Target, an MBL fold metallo-hydrolase from a Dehalococcoidia bacterium: MGSGIKLEVLNPPEGLFEETSHDVDNNGVVLRLTWGKVSFLFTADIREEAEFELIRQRANLKSTVLKVAHHGSETSTSQQFLAAVAPEVAVISVGADNTFGHPGPEVVERLIDRLGKGNVYRTDEDGTIEFITDGESLWVRTGS

Starting design, a 64-residue minibinder: QPVYEFNDQPFELNFYFREDGSPFRLTIPRFREGNKPILRVTLEEISDEEYRRGIEKGPYYLLQ

This is the structural model for those sequences.
Amino acid sequence: MGSGIKLEVLNPPEGLFEETSHDVDNNGVVLRLTWGKVSFLFTADIREEAEFELIRQRANLKSTVLKVAHHGSETSTSQQFLAAVAPEVAVISVGADNTFGHPGPEVVERLIDRLGKGNVYRTDEDGTIEFITDGESLWVRTGS
Amino acid sequence: QPVYEFNDQPFELNFYFREDGSPFRLTIPRFREGNKPILRVTLEEISDEEYRRGIEKGPYYLLQ
């Protein structure tokens, strides 16, 4: 299968977010990395405003792996965004010493409802998370 | 929207970011094992010192 790896920059928009309550978060760099049949979406700290704009613009969101925005904050990872990304696996970066109630329980529930518990990974529980692919198949390895 | 393509050469992308103050590194190396090209995407919590050294090296910053 092809050796070409593609990296698409999906956010920030050309005009930047300037009228939201959280412009810094919503102007985070969103990247889609693709090789063959396997793709990754890295969502920085975007919130629902950026998610809805990406959907409205018909950005190419469908991806195999979703890196969940904003450590799973309840202000991100809307149902509409999850439906547009349609991931098979999600990963959440959360500090081992997190005491702030993240990831948000409703976000985790949303992810589990769509993906199944065995396909949602968290660094605070699973340690280092490693995805390995040849462009056709995807393997996940954890530090725990 | 910008699109970057990486053909048959090896490469490594490193992105450094914080989540609630905790530092992380996202590493995307591509290399060959024998005749099989592979891509590895690793998400890892790192030390503050490692984070600081990483962001001083260049413009490979992501997920502010």
């Amino acid at each position: 299968m092809g050796s070409g790896i593609k990296l698409e920059v999906l956010n920030p928009p050309e005009g930047l977010f300037e009228e939201t309550s959280h412009d810094v978060d919503n102007n985070g760099v969103v990247l889609r990395l693709t090789w063959g049949k396997v793709s990754f979406l890295f969502t920085a700290d975007i919130r629902e405003e950026a998610e809805f704009e990406l959907i409205r613009q018909r950005a190419n969101l469908k991806s195999t792996v979703l890196k969940v925005a904003h450590h799973g904050s309840e202000t991100s990872t809307s149902q509409q965004f999850l439906a547009a990304v349609a991931p098979e696996v999600a990963v959440i970066s959360v500090g081992a010493d997190n005491t702030f109630g993240h990831p948000g329980p409703e976000v985790v529930e949303r992810l589990i409802d769509r993906l199944g518990k065995g396909n949602v990974y968290r660094t605070d529980e699973d340690g280092t998370i490693e995805f390995i692919t040849d462009g056709e198949s995807l393997w996940v390895r954890t530090g725990s | 929207q910008p699109v970057y393509e990486f053909n048959d050469q090896p490469f490594e992308l490193n992105f450094y970011f914080r989540e609630d103050g905790s530092p992380f590194r996202l590493t995307i190396p591509r290399f060959r094992e024998g005749n099989k090209p592979i891509l590895r995407v690793t998400l890892e919590e790192i030390s503050d010192e490692e984070y600081r050294r990483g962001i001083e090296k260049g413009p490979y910053y992501l997920l502010q």

The site consists mostly of strands and adjoining loops. The binder's first strand pairs with the target backbone at Ile5, Leu7 and Val9, and its fourth at Ile129, Phe131 and Thr133. The target also presents a hydrophobic surface, including Leu31, Leu33, Trp35 and Phe42, and a polar patch around Asp45, Lys67, His71 and Ser93. All structures here, and all gains, losses and neutral effects, are computed rather than measured.

## Candidate 1: Phe24Leu and Leu39Thr

Under Phe24Leu and Leu39Thr, the predicted affinity of this binder hardly moves. The pose changes, however. Binder residue 24 leaves the target's Ser93–Gly95 loop for Ile5, Trp35 and Thr133, while residue 39 gives up those partners to hydrogen-bond with Ser93. This says little about either mutation in the original pose, and the starting design remains the running best.

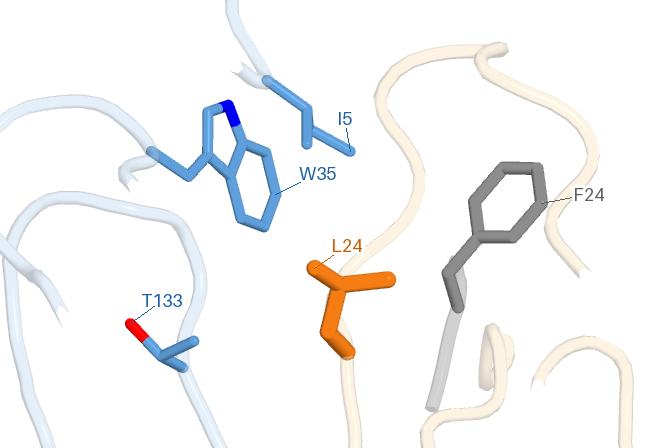
Phe24Leu near target Ile5, Trp35 and Thr133 (blue), with the old binder overlaid on the new pose, the old side chain gray and the new orange. Dashes in these pictures mark polar contacts in a single prediction; the text counts only contacts that most of the models share.

## Candidate 2: Pro2Ile and Phe24Trp

Owing to Pro2Ile and Phe24Trp, the modelled complex weakens. Ile2 keeps proline's contacts with target Val9. On the third strand, Trp24 loses target Gly95, and binder Glu19 loses a hydrogen bond to target His71. The larger ring may fit this loop poorly, though neither mutation is isolated here.

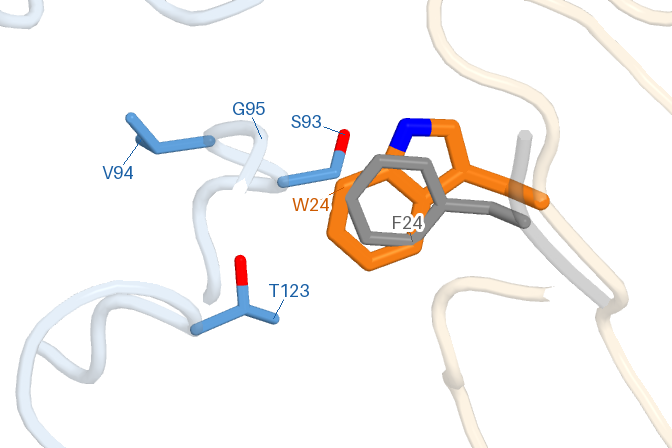
Phe24Trp beside target Ser93, Val94, Gly95 and Thr123.

## Candidate 3: Phe17Gln

Predicted binding to the target after Phe17Gln: essentially unchanged. This second-strand residue trades packing against target Lys67 for a hydrogen bond to Asp45, plausibly an even exchange in such polar surroundings.

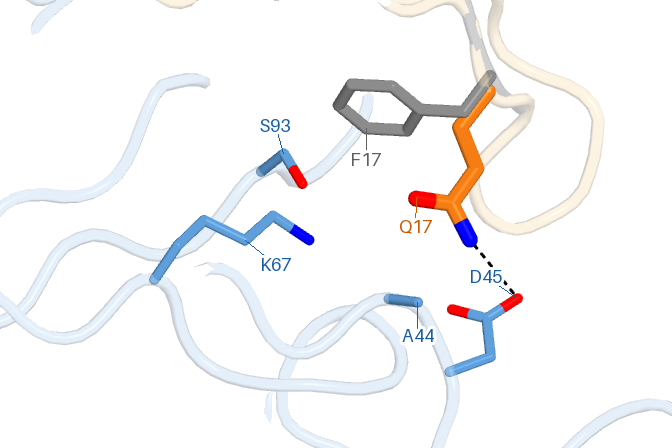
Phe17Gln among target Ala44, Asp45, Lys67 and Ser93.

## Candidate 4: Phe15Met and Leu39Gln

All told, the Phe15Met and Leu39Gln variant is predicted to bind the target much more weakly. Met15 still meets target Leu31 and adds Phe42. Gln39 keeps its backbone bond to target Thr133 but no longer packs there, and binder Phe6 loses target Leu7. A polar amide against the target's hydrophobic Ile5 and Trp35 may be costly, although losing the ring at position 15 could also matter.

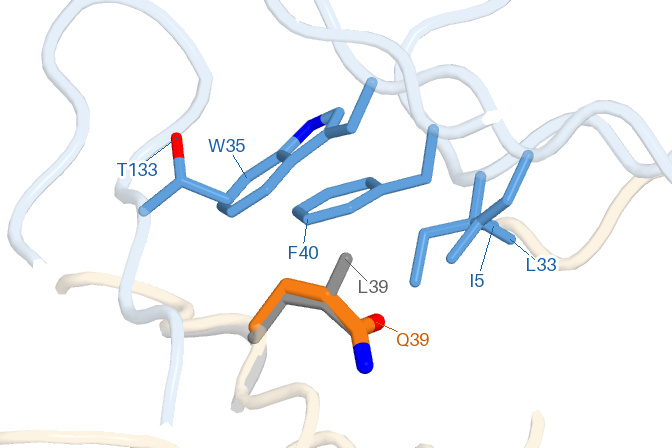
Leu39Gln among target Ile5, Leu33, Trp35, Phe40 and Thr133.

## Candidate 5: Pro2Phe

The interaction made by the Pro2Phe variant gains predicted strength over the running best. Both residues lie against target Val9 and bond to its backbone, so the contacts do not explain the gain. Pro2Phe is carried forward.

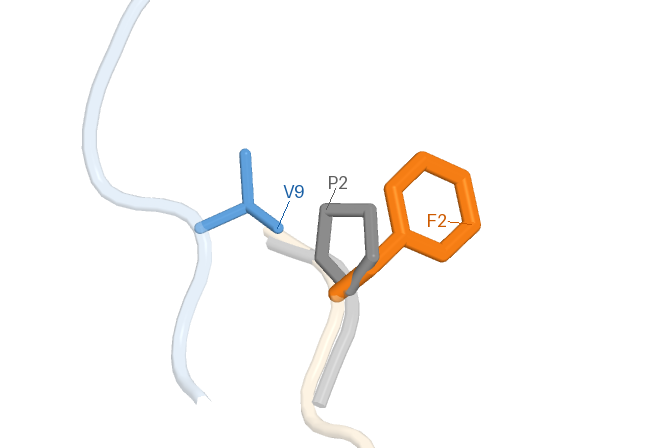
Pro2Phe next to target Val9.

## Candidate 6: Ile28Leu

The binder is altered by Ile28Leu. Its predicted grip on the target is thereby loosened. Either isomer reaches target Leu33 and Phe42 from the third strand, while binder Gln1 loses touch with target Val9. Isoleucine's beta branching may suit the strand better, and it stays.

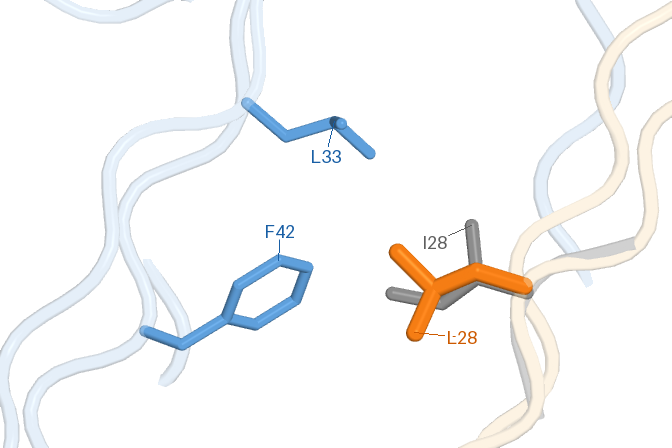
Ile28Leu against target Leu33 and Phe42.

## Candidate 7: Ser22Arg and Gln64Asn

Under Ser22Arg and Gln64Asn, the computed affinity moves downward. Where Ser22 only grazes target Gly95, arginine rests against it and forms a salt bridge with target Asp97, while binder Glu45 loses its Gly95 contact. The terminal residue 64 has no lasting partner in either form. The contacts give no clear cause for the drop.

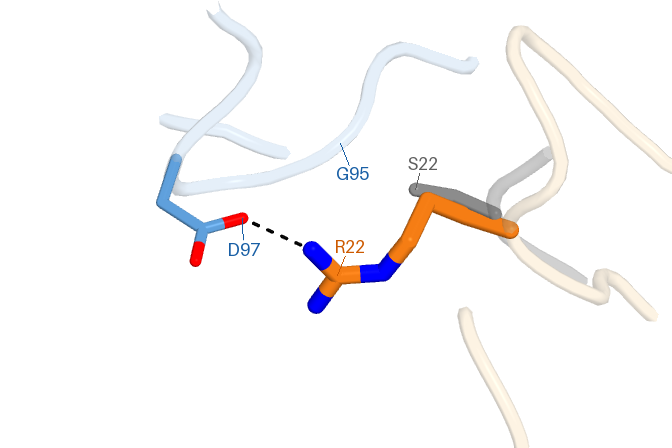
Ser22Arg near target Gly95 and Asp97.

## Candidate 8: Phe2Ile

With Phe2Ile, the modelled complex stays about as strong as before. Isoleucine preserves the backbone bond and packing with target Val9, so an aromatic ring seems unnecessary. This also points to Trp24 as the likelier liability in candidate 2. The running best keeps Phe2.

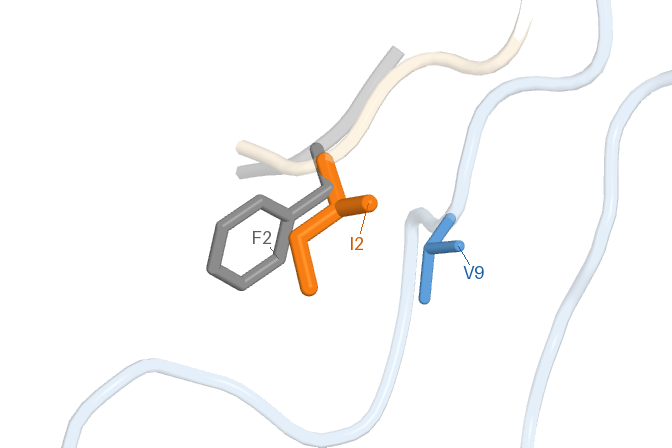
Phe2Ile next to target Val9.

## Candidate 9: Phe24Asn

Predicted binding to the target after Phe24Asn: sharply reduced. Phenylalanine covers target Ser93, Val94, Gly95 and Thr123, whereas the small, polar asparagine only brushes Ser93. Binder Leu39 and Leu43 also lose target Ile5 and Val91, respectively, suggesting that the ring supports packing beyond its own.

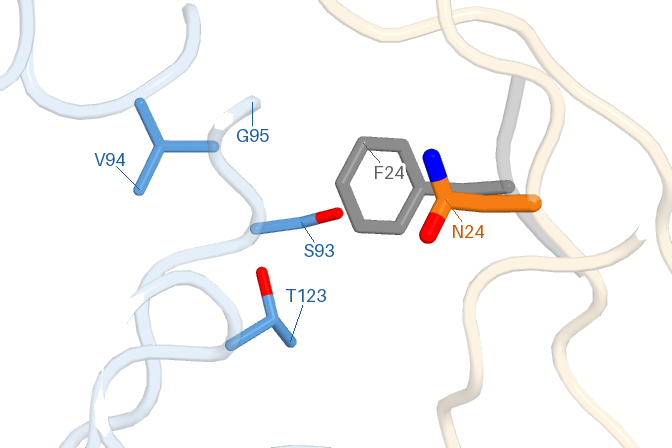
Phe24Asn beside target Ser93, Val94, Gly95 and Thr123.

## Candidate 10: Glu19Ser

All told, the Glu19Ser variant is expected to bind the target much as before. Glutamate forms a salt bridge with target Lys67 and hydrogen bonds with His71 and Ser93, but sits near the negative Asp45. Of these, serine bonds only to Ser93. Relief from repulsion may offset the lost attractions.

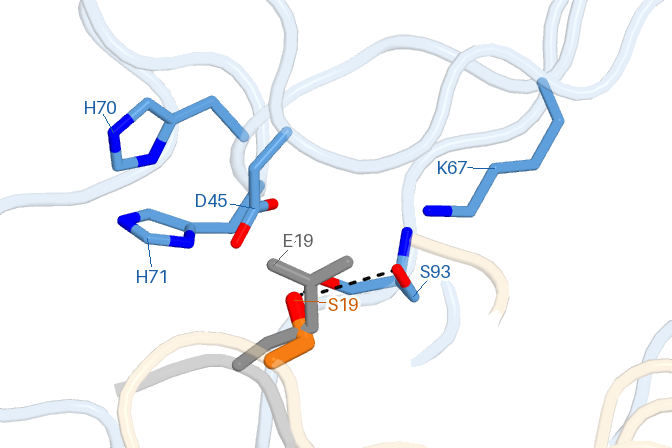
Glu19Ser among target Asp45, Lys67, His70, His71 and Ser93.

## Candidate 11: Glu19Lys and Leu39Ile

The interaction made by the Glu19Lys and Leu39Ile variant loses considerable predicted strength against the running best. Lys19 pairs with target Asp45, but approaches the positive Lys67 and gives up the hydrogen bonds to His71 and Ser93. Ile39 retains leucine's contacts. The charge reversal therefore looks the likelier cause, though it is not tested alone.

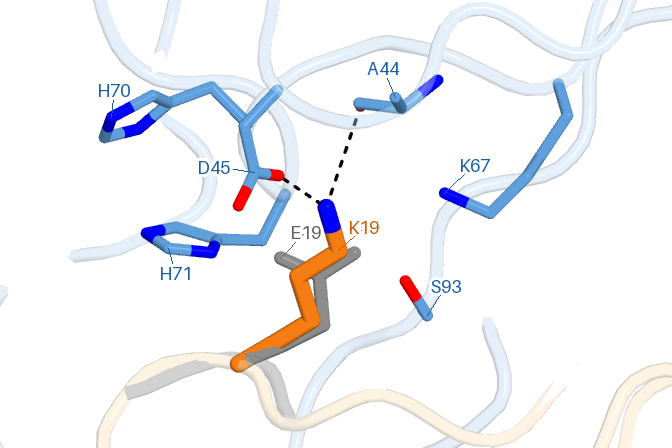
Glu19Lys among target Ala44, Asp45, Lys67, His71 and Ser93.

## Candidate 12: Asp20Asn and Ser22Pro

The binder is altered by Asp20Asn and Ser22Pro. Its modelled grip is thereby greatly loosened. From a binder loop, Asp20 hydrogen-bonds to target His71 and His102, while Asn20 scarcely reaches His70 and His71. Pro22 settles against target Gly95. The histidines may prefer a carboxylate, or proline may distort the neighbouring loop, and the effects cannot be separated.

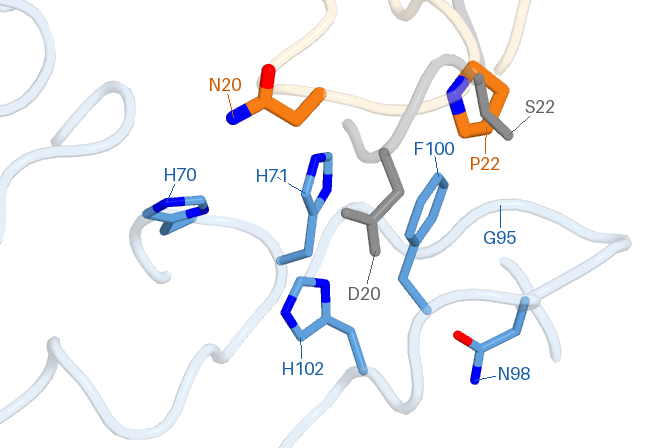
Asp20Asn and Ser22Pro near target His70, His71, Gly95, Phe100 and His102.

## Candidate 13: Tyr4Asp and Phe11Trp

Under Tyr4Asp and Phe11Trp, predicted affinity moves steeply downward. Tyr4 pairs with the backbone of target Leu7 and leans on Val9; Asp4 does neither. Trp11 keeps the contact with target Ile5. Aspartate is charged and a poor strand former, so it may disrupt the pairing, although the bulkier Trp11 could contribute.

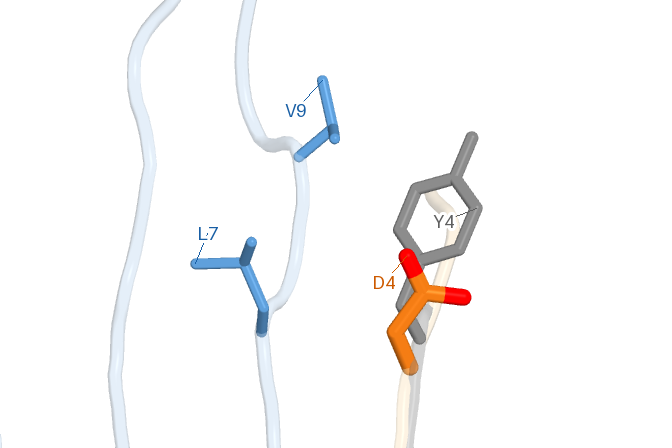
Tyr4Asp beside target Leu7 and Val9.

## Candidate 14: Phe6Ala

Owing to Phe6Ala, the computed complex weakens greatly. Packing against target Ile5 and Leu7 disappears along with the backbone bond to Ile5, leaving a glancing contact with Ser3. The large hydrophobic side chain probably holds this end of the first strand in position to pair.

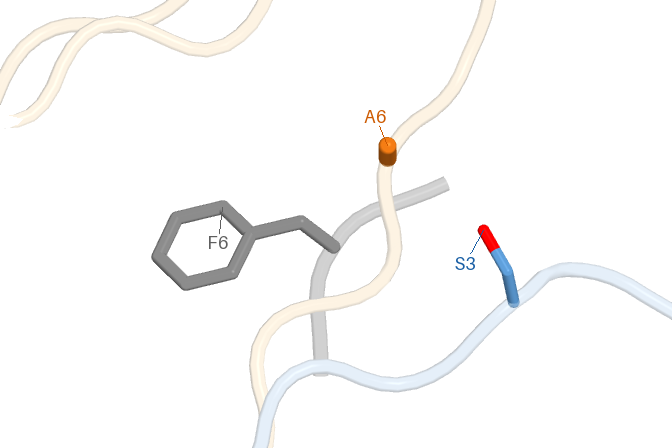
Phe6Ala near target Ser3, with the old binder overlaid on the new pose.

## Candidate 15: Ser22Arg and Pro29Ala

Predicted binding to the target after Ser22Arg and Pro29Ala: improved. Arg22 again rests on target Gly95, this time without the Asp97 salt bridge, and residue 29 has no persistent target contact before or after. Replacing proline restores a backbone NH and may regularize the third strand. Neither mutation is tested alone, and both are carried forward.

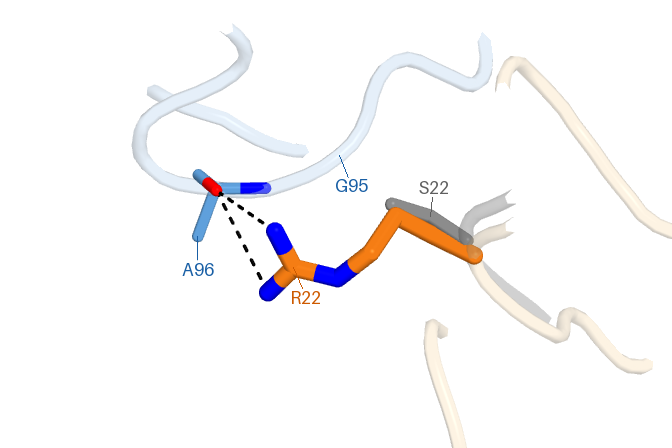
Ser22Arg near target Gly95 and Ala96.

## Candidate 16: Leu26Tyr and Leu43Phe

All told, the Leu26Tyr and Leu43Phe variant is predicted to bind about as strongly as the running best. Tyr26 stays on target Phe42. Phe43 keeps target Val91 and the backbone bond to Ile129, exchanging Ser93 and Thr123 for Phe42, Lys67 and Phe131. Binder Glu19 and Phe24 lose some contacts, so gains and losses may cancel.

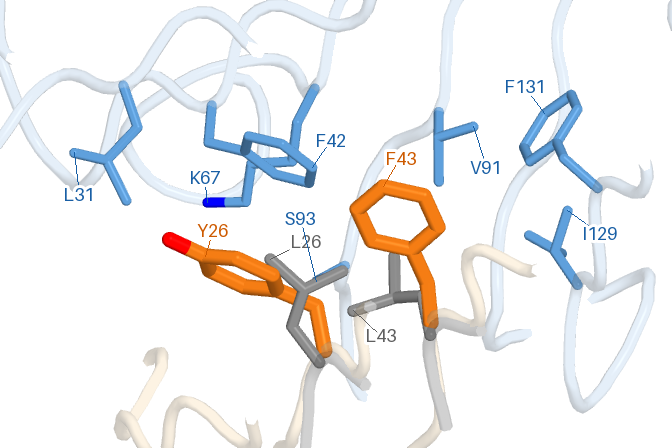
Leu26Tyr and Leu43Phe among target Phe42, Lys67, Val91, Ile129 and Phe131.

## Candidate 17: Phe2Pro

The interaction made by the Phe2Pro variant roughly keeps the predicted strength of the running best. Contacts with target Val9 persist, and binder Val3 picks up target Lys6. The earlier advantage of phenylalanine thus seems to depend on the rest of the sequence. Phe2 is retained.

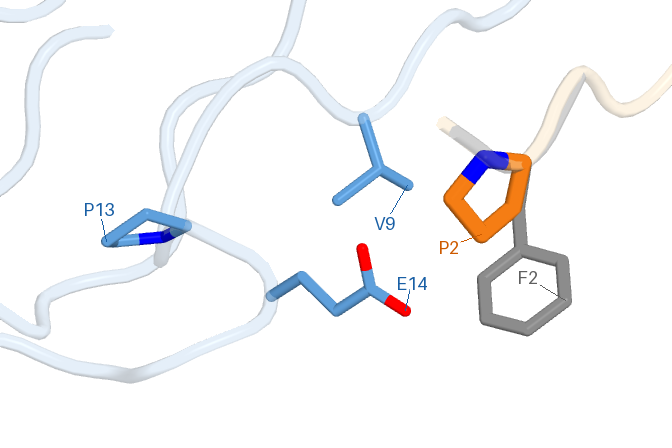
Phe2Pro near target Val9, Pro13 and Glu14.

## Candidate 18: Pro37Gln and Gln64Asn

The binder is altered by Pro37Gln and Gln64Asn. Its predicted grip is kept much as it was. Gln37 still touches target Trp35, and Asn64 gains a backbone bond to target Asp45. Binder Phe6 and Asn7 add bonds to target Ser3, while binder Leu39 loses target Ile5. The added bonds bring no evident net benefit, and neither mutation is kept.

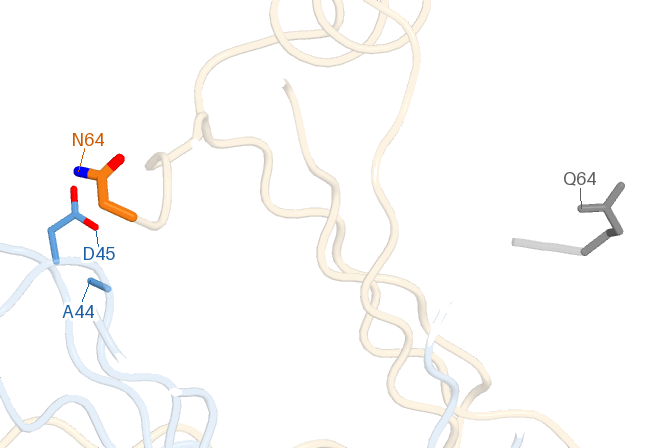
Gln64Asn near target Ala44 and Asp45, with the old binder overlaid on the new pose.

## What the predictions favor

The best design overall carries Pro2Phe, Ser22Arg and Pro29Ala, and is predicted to bind far better than the start: QFVYEFNDQPFELNFYFREDGRPFRLTIARFREGNKPILRVTLEEISDEEYRRGIEKGPYYLLQ

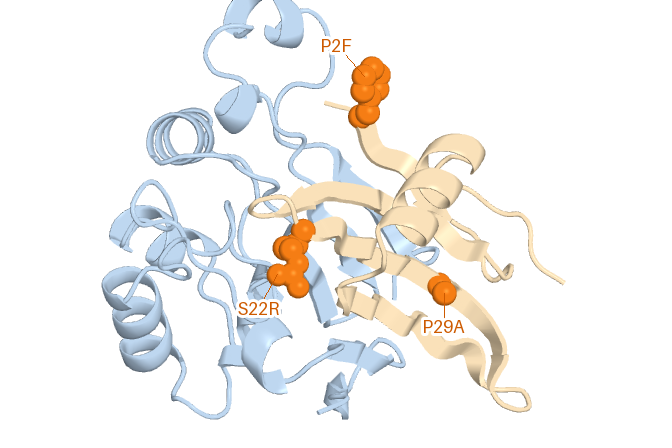
The final complex, with the target pale blue, the binder pale orange and side chains that differ from the start as orange spheres.

The predictions favor a binder that pairs its first and fourth strands with the target and backs them with hydrophobic side chains. The clearest cases on the binder are Phe6, over target Ile5 and Leu7, and Phe24, on the target's Ser93–Gly95 loop. Isoleucine is preferred to leucine at binder position 28. Paired mutations suggest, less firmly, keeping Tyr4, Asp20 facing the target histidines, and a hydrophobic residue at 39. Arg22 and Ala29 are favored together.

Binder positions 2 and 17 tolerate some variety, and 19 accepts glutamate or serine. The models argue against Ala6 and Asn24 and, on evidence from pairs only, against Asp4, Lys19, Trp24, Gln39, and Asn20 with Pro22. An extra salt bridge or hydrogen bond is not enough to expect tighter binding.